# Refining a minibinder against a Paracoccus DUF4177 protein

Target, a DUF4177 domain-containing protein from Paracoccus (possibly one domain of it): MDAFEYTVIPAPSRGEKDSQAKTATDRYALAVASELNRMAGDGWEYLRADVLPSEERSGLTGRVTTYHNLLVFRRPKKG

Starting binder, an 87-residue minibinder: FSKAELERAKAIAIFQQIRALASGQMKGMTAKDLFKKLVKHIDLNKPAHRVLYQLLQYLVEAEKNGASREEALEYIRKLHDKFVAGL

Folding the sequences together gives this model.
């Protein structure tokens, strides 16, 4: 029986400070790599990412949509 | 980090920036601006990068043609499996 468990974390909101990373994109890539390796240390494999909306009330009558940047991981369940 | 780990993470980071633009999270950034910023990181010999390039081109056209945020995010979501398969 093949079973997986899944978890979700917020994607990094900023890049890592690193004098060797010459662009903002490279610094952000380091932040992503750090999260991937942190999760891998607990056996989590990167599966996918997504941006999912949520609606929240703003005052009594207003509504705002918040977009969440998410990284999704999976790992085999202990068996 | 190994070179392969960093290359994989960079591709994922680029995809995240594409999603952030499409969802309205990059204030003052146009799709054309993002294309210029990111195209220098694209290597068309890599299958995942071909998907990233396709997405960047799509966003420029979608912005020009007035596509809704929901339409853009759905297009991006449809290509995500192809992107991951090429990583």
């Amino acid at each position: 029986m093949d079973a997986f468990e899944y978890t979700v974390i917020p994607a990094p909101s900023r890049g890592e400070k690193d004098s060797q990373a010459k662009t903002a994109t490279d610094r952000y890539a380091l932040a992503v790599a750090s999260e991937l390796n942190r999760m891998a240390g607990d056996g989590w494999e990167y599966l996918r990412a997504d941006v999912l909306p949520s609606e929240e009330r703003s005052g009594l009558t207003g509504r705002v949509t918040t977009y969440h940047n998410l990284l999704v991981f999976r790992r085999p369940k202990k068996g | 980090f190994s070179k392969a780990e960093l290359e994989r993470a960079k591709a994922i980071a680029i995809f995240q920036q594409i999603r952030a633009l499409a969802s309205g999270q990059m204030k003052g950034m146009t799709a054309k601006d993002l294309f210029k910023k990111l195209v220098k990181h694209i290597d068309l010999n890599k299958p995942a990068h071909r998907v990233l390039y396709q997405l960047l081109q799509y966003l420029v056209e979608a912005e020009k043609n007035g596509a809704s945020r929901e339409e853009a995010l759905e297009y991006i979501r449809k290509l995500h499996d192809k992107f991951v398969a090429g990583l």

The site on the target combines a helical face, running from T25 to N37, with strands that contribute Y46 to V51, Y67, N69 and L71. The binder's first helix reaches across both, while its fourth meets the strands.

All structures and binding outcomes here are computed, not measured. Each mutant is compared with the reference, meaning the best design so far. Mutations always name binder residues.

## 1. H80Q

In the binder's fourth helix, H80 rests against target R48 and hydrogen-bonds to the backbone of target A49. The H80Q change is predicted to be neutral for binding, and is not kept.

Glutamine preserves both interactions and adds packing with A49. However, binder Q25 loses contact with target Y67 and binder R77 loses its hydrogen bond to target V51, which may offset the gain.

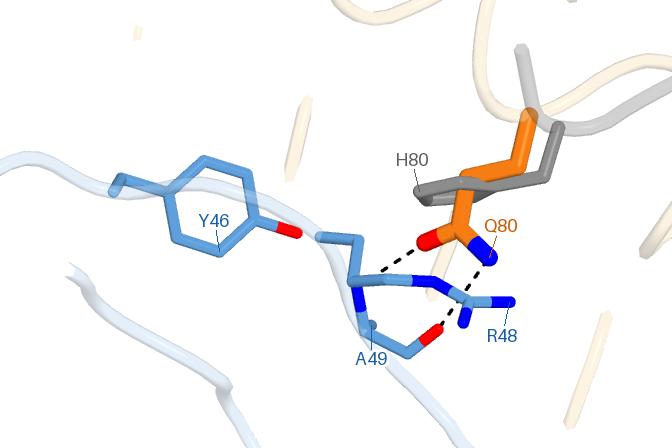
H80Q near target Y46, R48 and A49, with the old side chain gray, the new one orange and target residues blue. Only one of the repeated predictions is pictured each time, with dashes for its possible hydrogen bonds; the text goes by what most predictions agree on, which may be fewer bonds.

## 2. A9L

A9, in the first helix, sits against target V32 and A33. Predicted affinity goes down with A9L.

The mutant cannot be placed on the target with confidence. Leucine probably needs more room than these closely spaced helices allow.

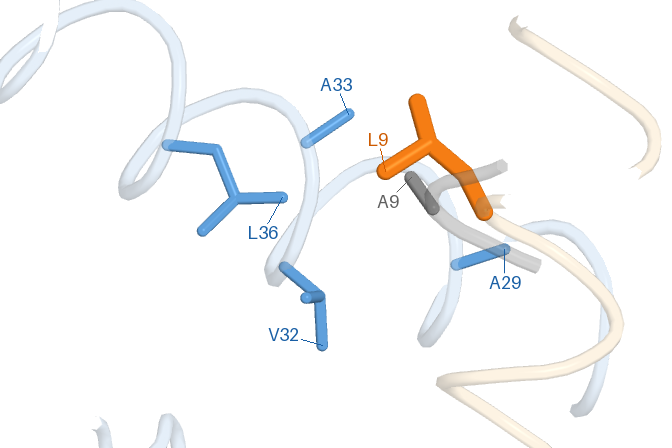
A9L beside target A29, V32, A33 and L36.

## 3. E5D

E5, also in the first helix, only grazes target N37. The model says E5D weakens the interface.

No reliable binding arrangement emerges, and so slight a contact does not explain why. Aspartate favors helices less than glutamate does, which may contribute.

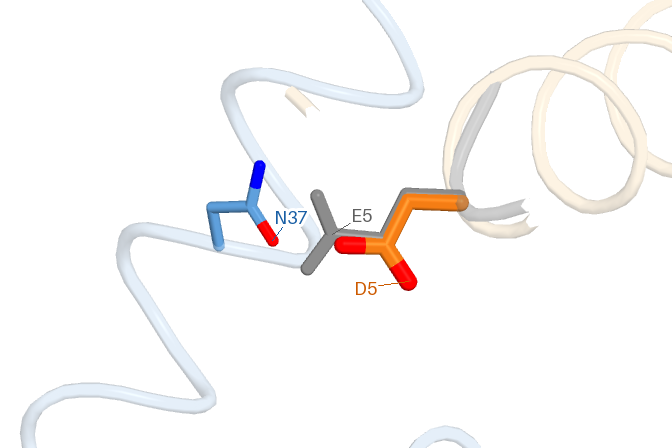
E5D beside target N37.

## 4. R19Q

From the first helix, R19 lies along target A49, D50 and V51 and hydrogen-bonds to the A49 backbone. With R19Q, the modelled complex seems far more tightly bound, and this mutant becomes the reference.

Glutamine keeps the hydrogen bond and the packing with A49 and V51, but leaves D50. Binder Q16 gains contact with target Y28, while binder R77 loses its links to D50 and V51. The contacts alone do not explain so large a gain; a shorter side chain may let the helix settle better.

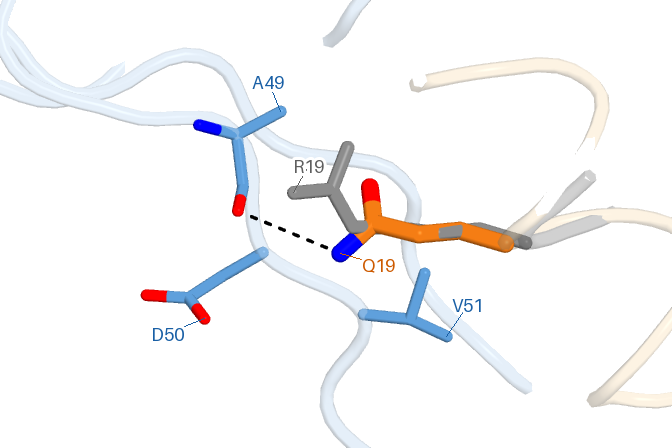
R19Q beside target A49, D50 and V51.

## 5. H80Q

In the reference carrying R19Q, H80 touches target R48 but has no hydrogen bond to target A49. Here the H80Q change is predicted to help binding, so the reference becomes R19Q/H80Q.

Glutamine contacts both residues and restores the bond to the A49 backbone. It likely pays off now because it supplies a bond that is missing, whereas earlier it replaced an existing one. A mutation's value can depend on its background.

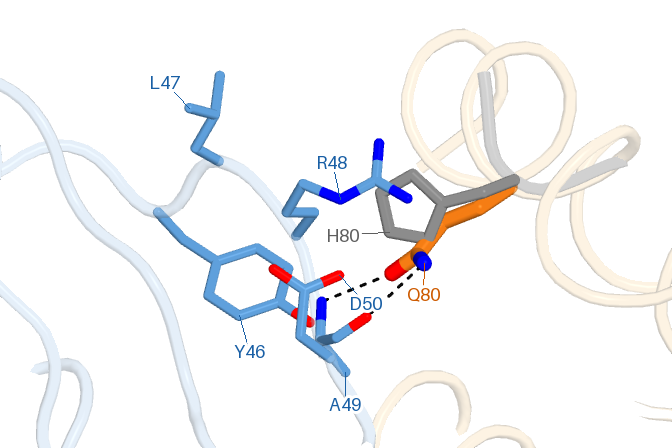
H80Q beside the target stretch from Y46 to D50.

## 6. K37E

K37, in the binder's second helix, brushes target T25. Predicted affinity stays about level with K37E.

Glutamate only skims target T23 and T25. Elsewhere, binder Q16 and L73 gain contact with target L71 and V51, respectively, while Q16 loses a hydrogen bond to target Y28 and binder Q19 loses packing with target A49. Charge seems to matter little at this peripheral position.

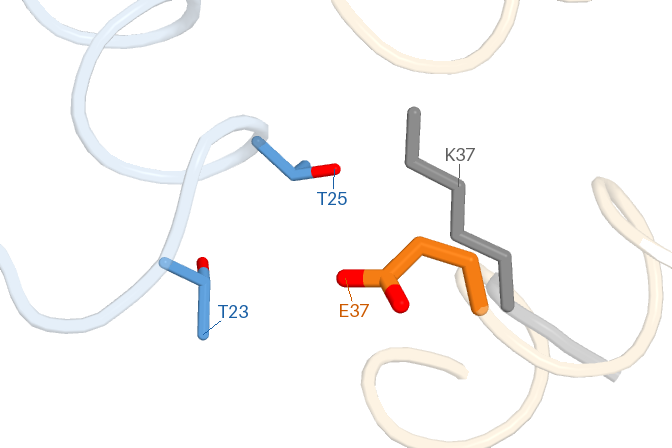
K37E beside target T23 and T25.

## 7. F15P

F15, within the first helix, makes marginal contact with target A49. The model says F15P greatly weakens the interface.

The prediction yields no dependable placement. Proline lacks the backbone NH needed for helical hydrogen bonding, so it probably distorts the helix that carries much of the interface.

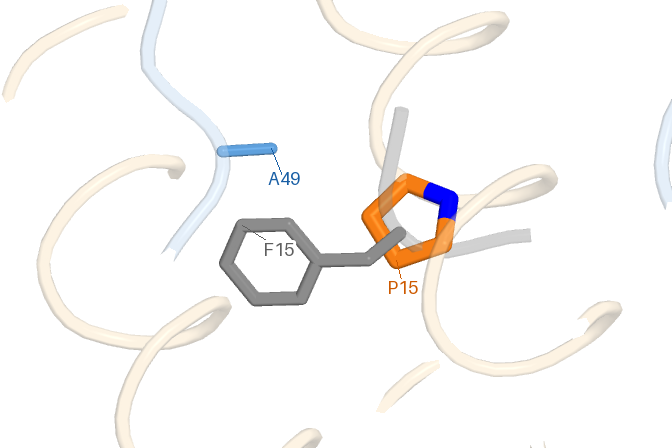
F15P beside target A49.

## 8. Q16N

Q16, in the first helix, both leans on and hydrogen-bonds to target Y28. With Q16N, the modelled complex seems about as tightly bound.

Asparagine still touches Y28 but loses that bond. Its backbone bonds to target N69, and binder L73 reaches target V51. Either these contacts compensate or the bond to Y28 is worth little.

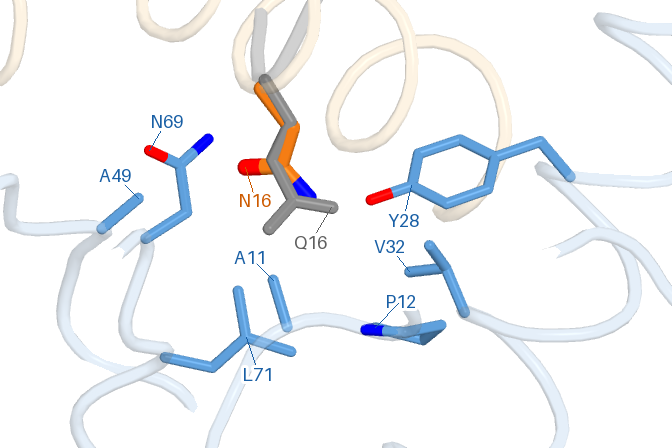
Q16N among target residues including Y28, N69 and L71.

## 9. L73D

L73, in the fourth helix, lightly touches target Y67. The L73D change is predicted to be neutral for binding.

Aspartate makes no lasting target contact, while the backbone of binder S23 gains a hydrogen bond to Y67. The leucine apparently contributes little to this interface.

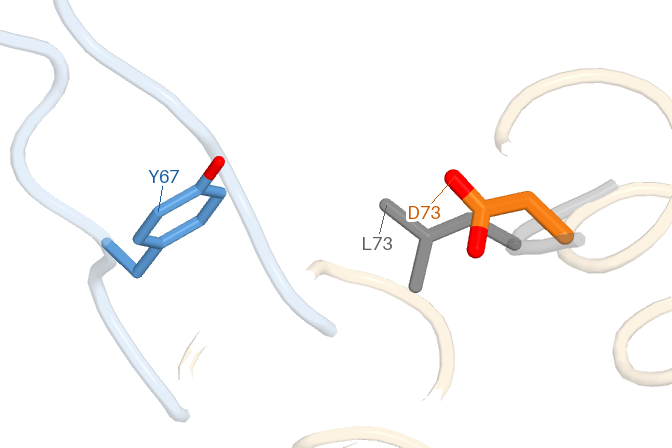
L73D near target Y67.

## 10. Q19E

Q19 contacts target A49 and V51 and hydrogen-bonds to the A49 backbone. Predicted affinity is roughly unchanged with Q19E.

Glutamate retains only the V51 contact. Binder F15 now meets A49, and binder R77 regains its salt bridge with target D50. Binder Q16 trades its bond to target Y28 for one from its backbone to target N69. Since glutamate does about as well as glutamine, their advantage over arginine may lie in smaller size or the absence of positive charge.

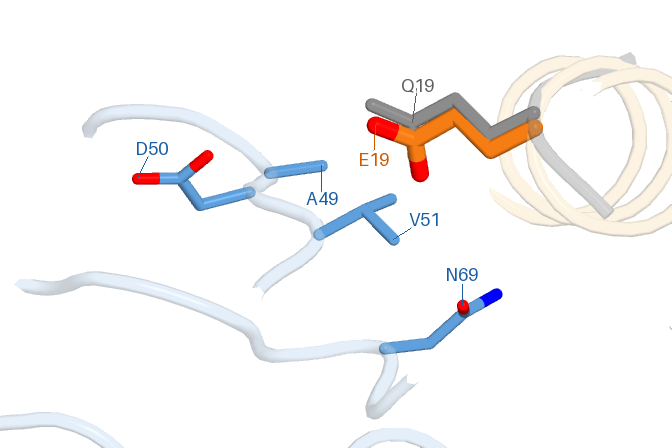
Q19E beside target A49, D50, V51 and N69.

## 11. H41N

H41, in the second helix, lies against target T23 and T25. The model says H41N leaves the interface about as strong.

Asparagine holds no persistent contact with the target, suggesting that the histidine's packing at this edge is dispensable.

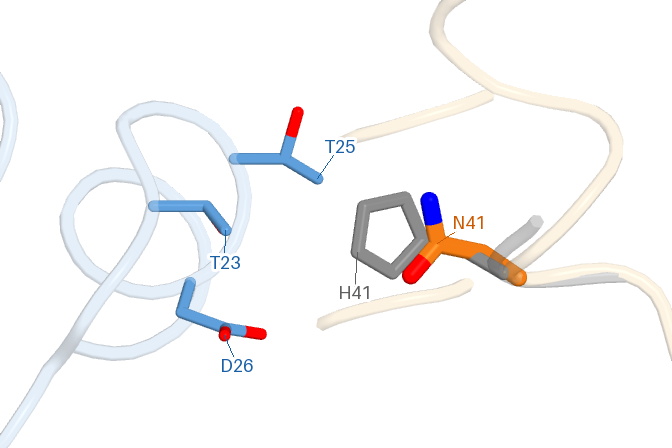
H41N near target T23, T25 and D26.

## 12. A13M

A13, in the first helix, nestles against target Y28 and A29. With A13M, the modelled complex seems more loosely bound.

Methionine reaches target T25, Y28 and V32 but leaves A29. Binder Q16 loses its packing with Y28, and binder L38 loses contact with T25. The longer side chain probably pushes its neighbors off the target.

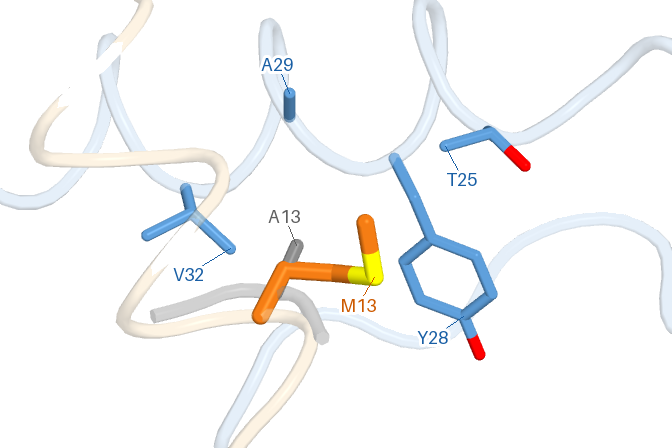
A13M beside target T25, Y28, A29 and V32.

## 13. Q16L

The reference still has Q16 resting on and hydrogen-bonded to target Y28. The Q16L change is predicted to help binding, and the reference becomes Q16L/R19Q/H80Q.

Leucine gives up the bond but fits against target A11, Y28 and L71, while binder F15 gains packing with target A49. These surroundings are largely nonpolar, which likely explains why leucine offers a gain that asparagine does not.

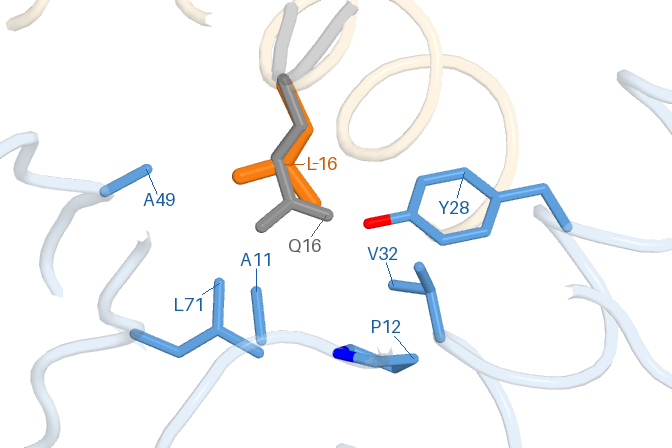
Q16L among target residues including A11, Y28, A49 and L71.

## 14. A67V

A67 sits in a binder loop without stable target contact. Predicted affinity holds about steady with A67V.

Valine also stays clear of the target, the likely reason it matters little. Binder Q19 loses its hydrogen bond to target A49 at no evident cost.

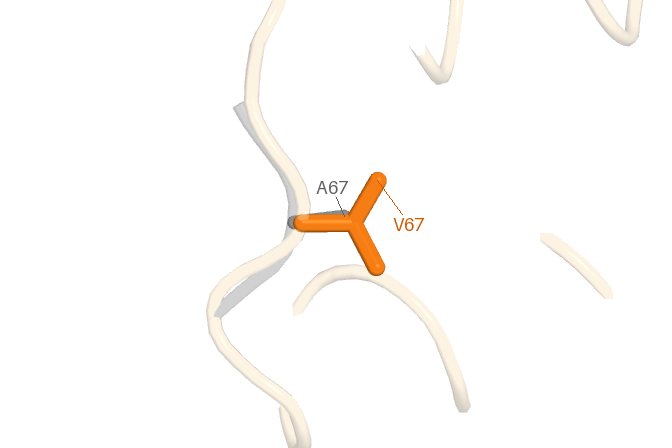
A67V, with no target residue close enough to be drawn.

## 15. K37S

Binder K37 still just brushes target T25. The model says K37S leaves the interface essentially as strong.

Serine has no consistent target contact. With lysine, glutamate and serine faring alike, this position appears permissive.

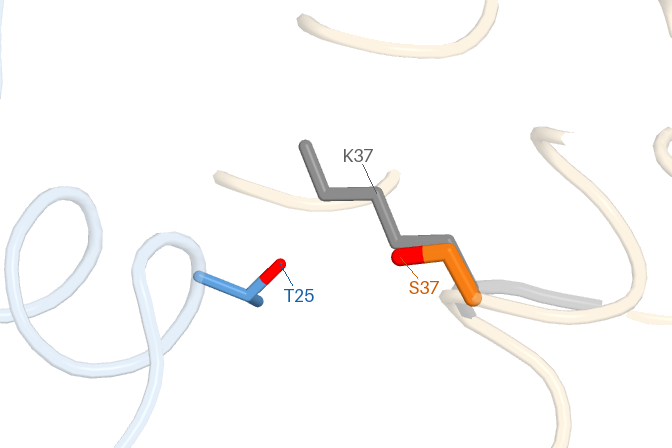
K37S near target T25.

## 16. I12A

I12, in the first helix, presses against target V32, L36 and Y46. With I12A, the modelled complex seems more loosely bound.

Alanine scarcely reaches V32. Binder L16 and V84 gain contact with target A49 and L47, respectively, but binder F15 loses its packing with A49 and binder Q19 its hydrogen bond there. Shrinking the side chain probably leaves a hydrophobic patch unfilled.

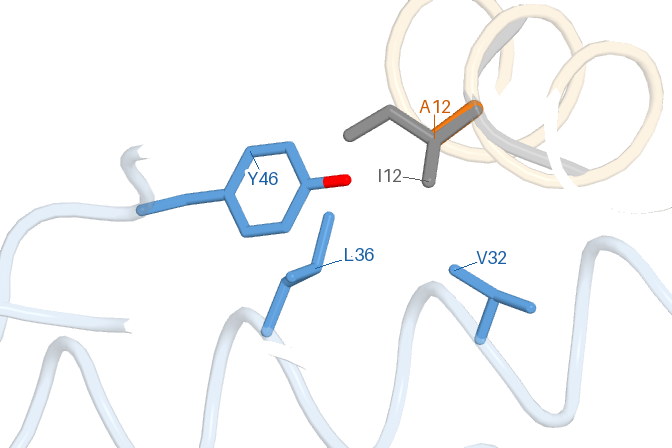
I12A beside target V32, L36 and Y46.

## What the predictions favor

The best design is Q16L/R19Q/H80Q, predicted to bind far better than the start and modelled with a confident interface.

Final binder: FSKAELERAKAIAIFLQIQALASGQMKGMTAKDLFKKLVKHIDLNKPAHRVLYQLLQYLVEAEKNGASREEALEYIRKLQDKFVAGL

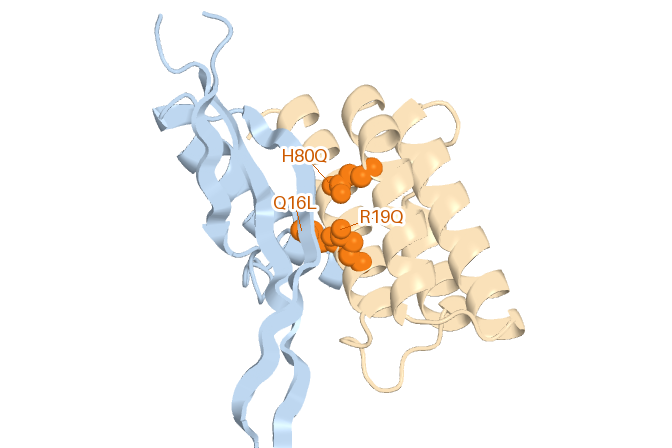
The final complex, with the target pale blue, the binder pale orange and side chains that differ from the start as orange spheres.

The predictions favor an intact first helix with side chains sized to the target's surface. Binder positions 9 and 13 suit alanine, close against the target helix. Positions 12 and 16 suit larger hydrophobic residues: isoleucine against target V32, L36 and Y46, and leucine against target A11, Y28 and L71.

Along the target's strand, glutamine or glutamate is favored over arginine at binder position 19. With Q19 present, glutamine at position 80 is favored too, hydrogen-bonding to the backbone of target A49. The final model also has salt bridges from binder K10 to target D26 and from binder D81 to target R48, though neither is tested by mutation.

Binder positions 37, 41, 67 and 73 tolerate the substitutions tried, without predicted gain. The changes to avoid are added bulk at 9 or 13, alanine at 12, aspartate at 5 and, above all, proline at 15.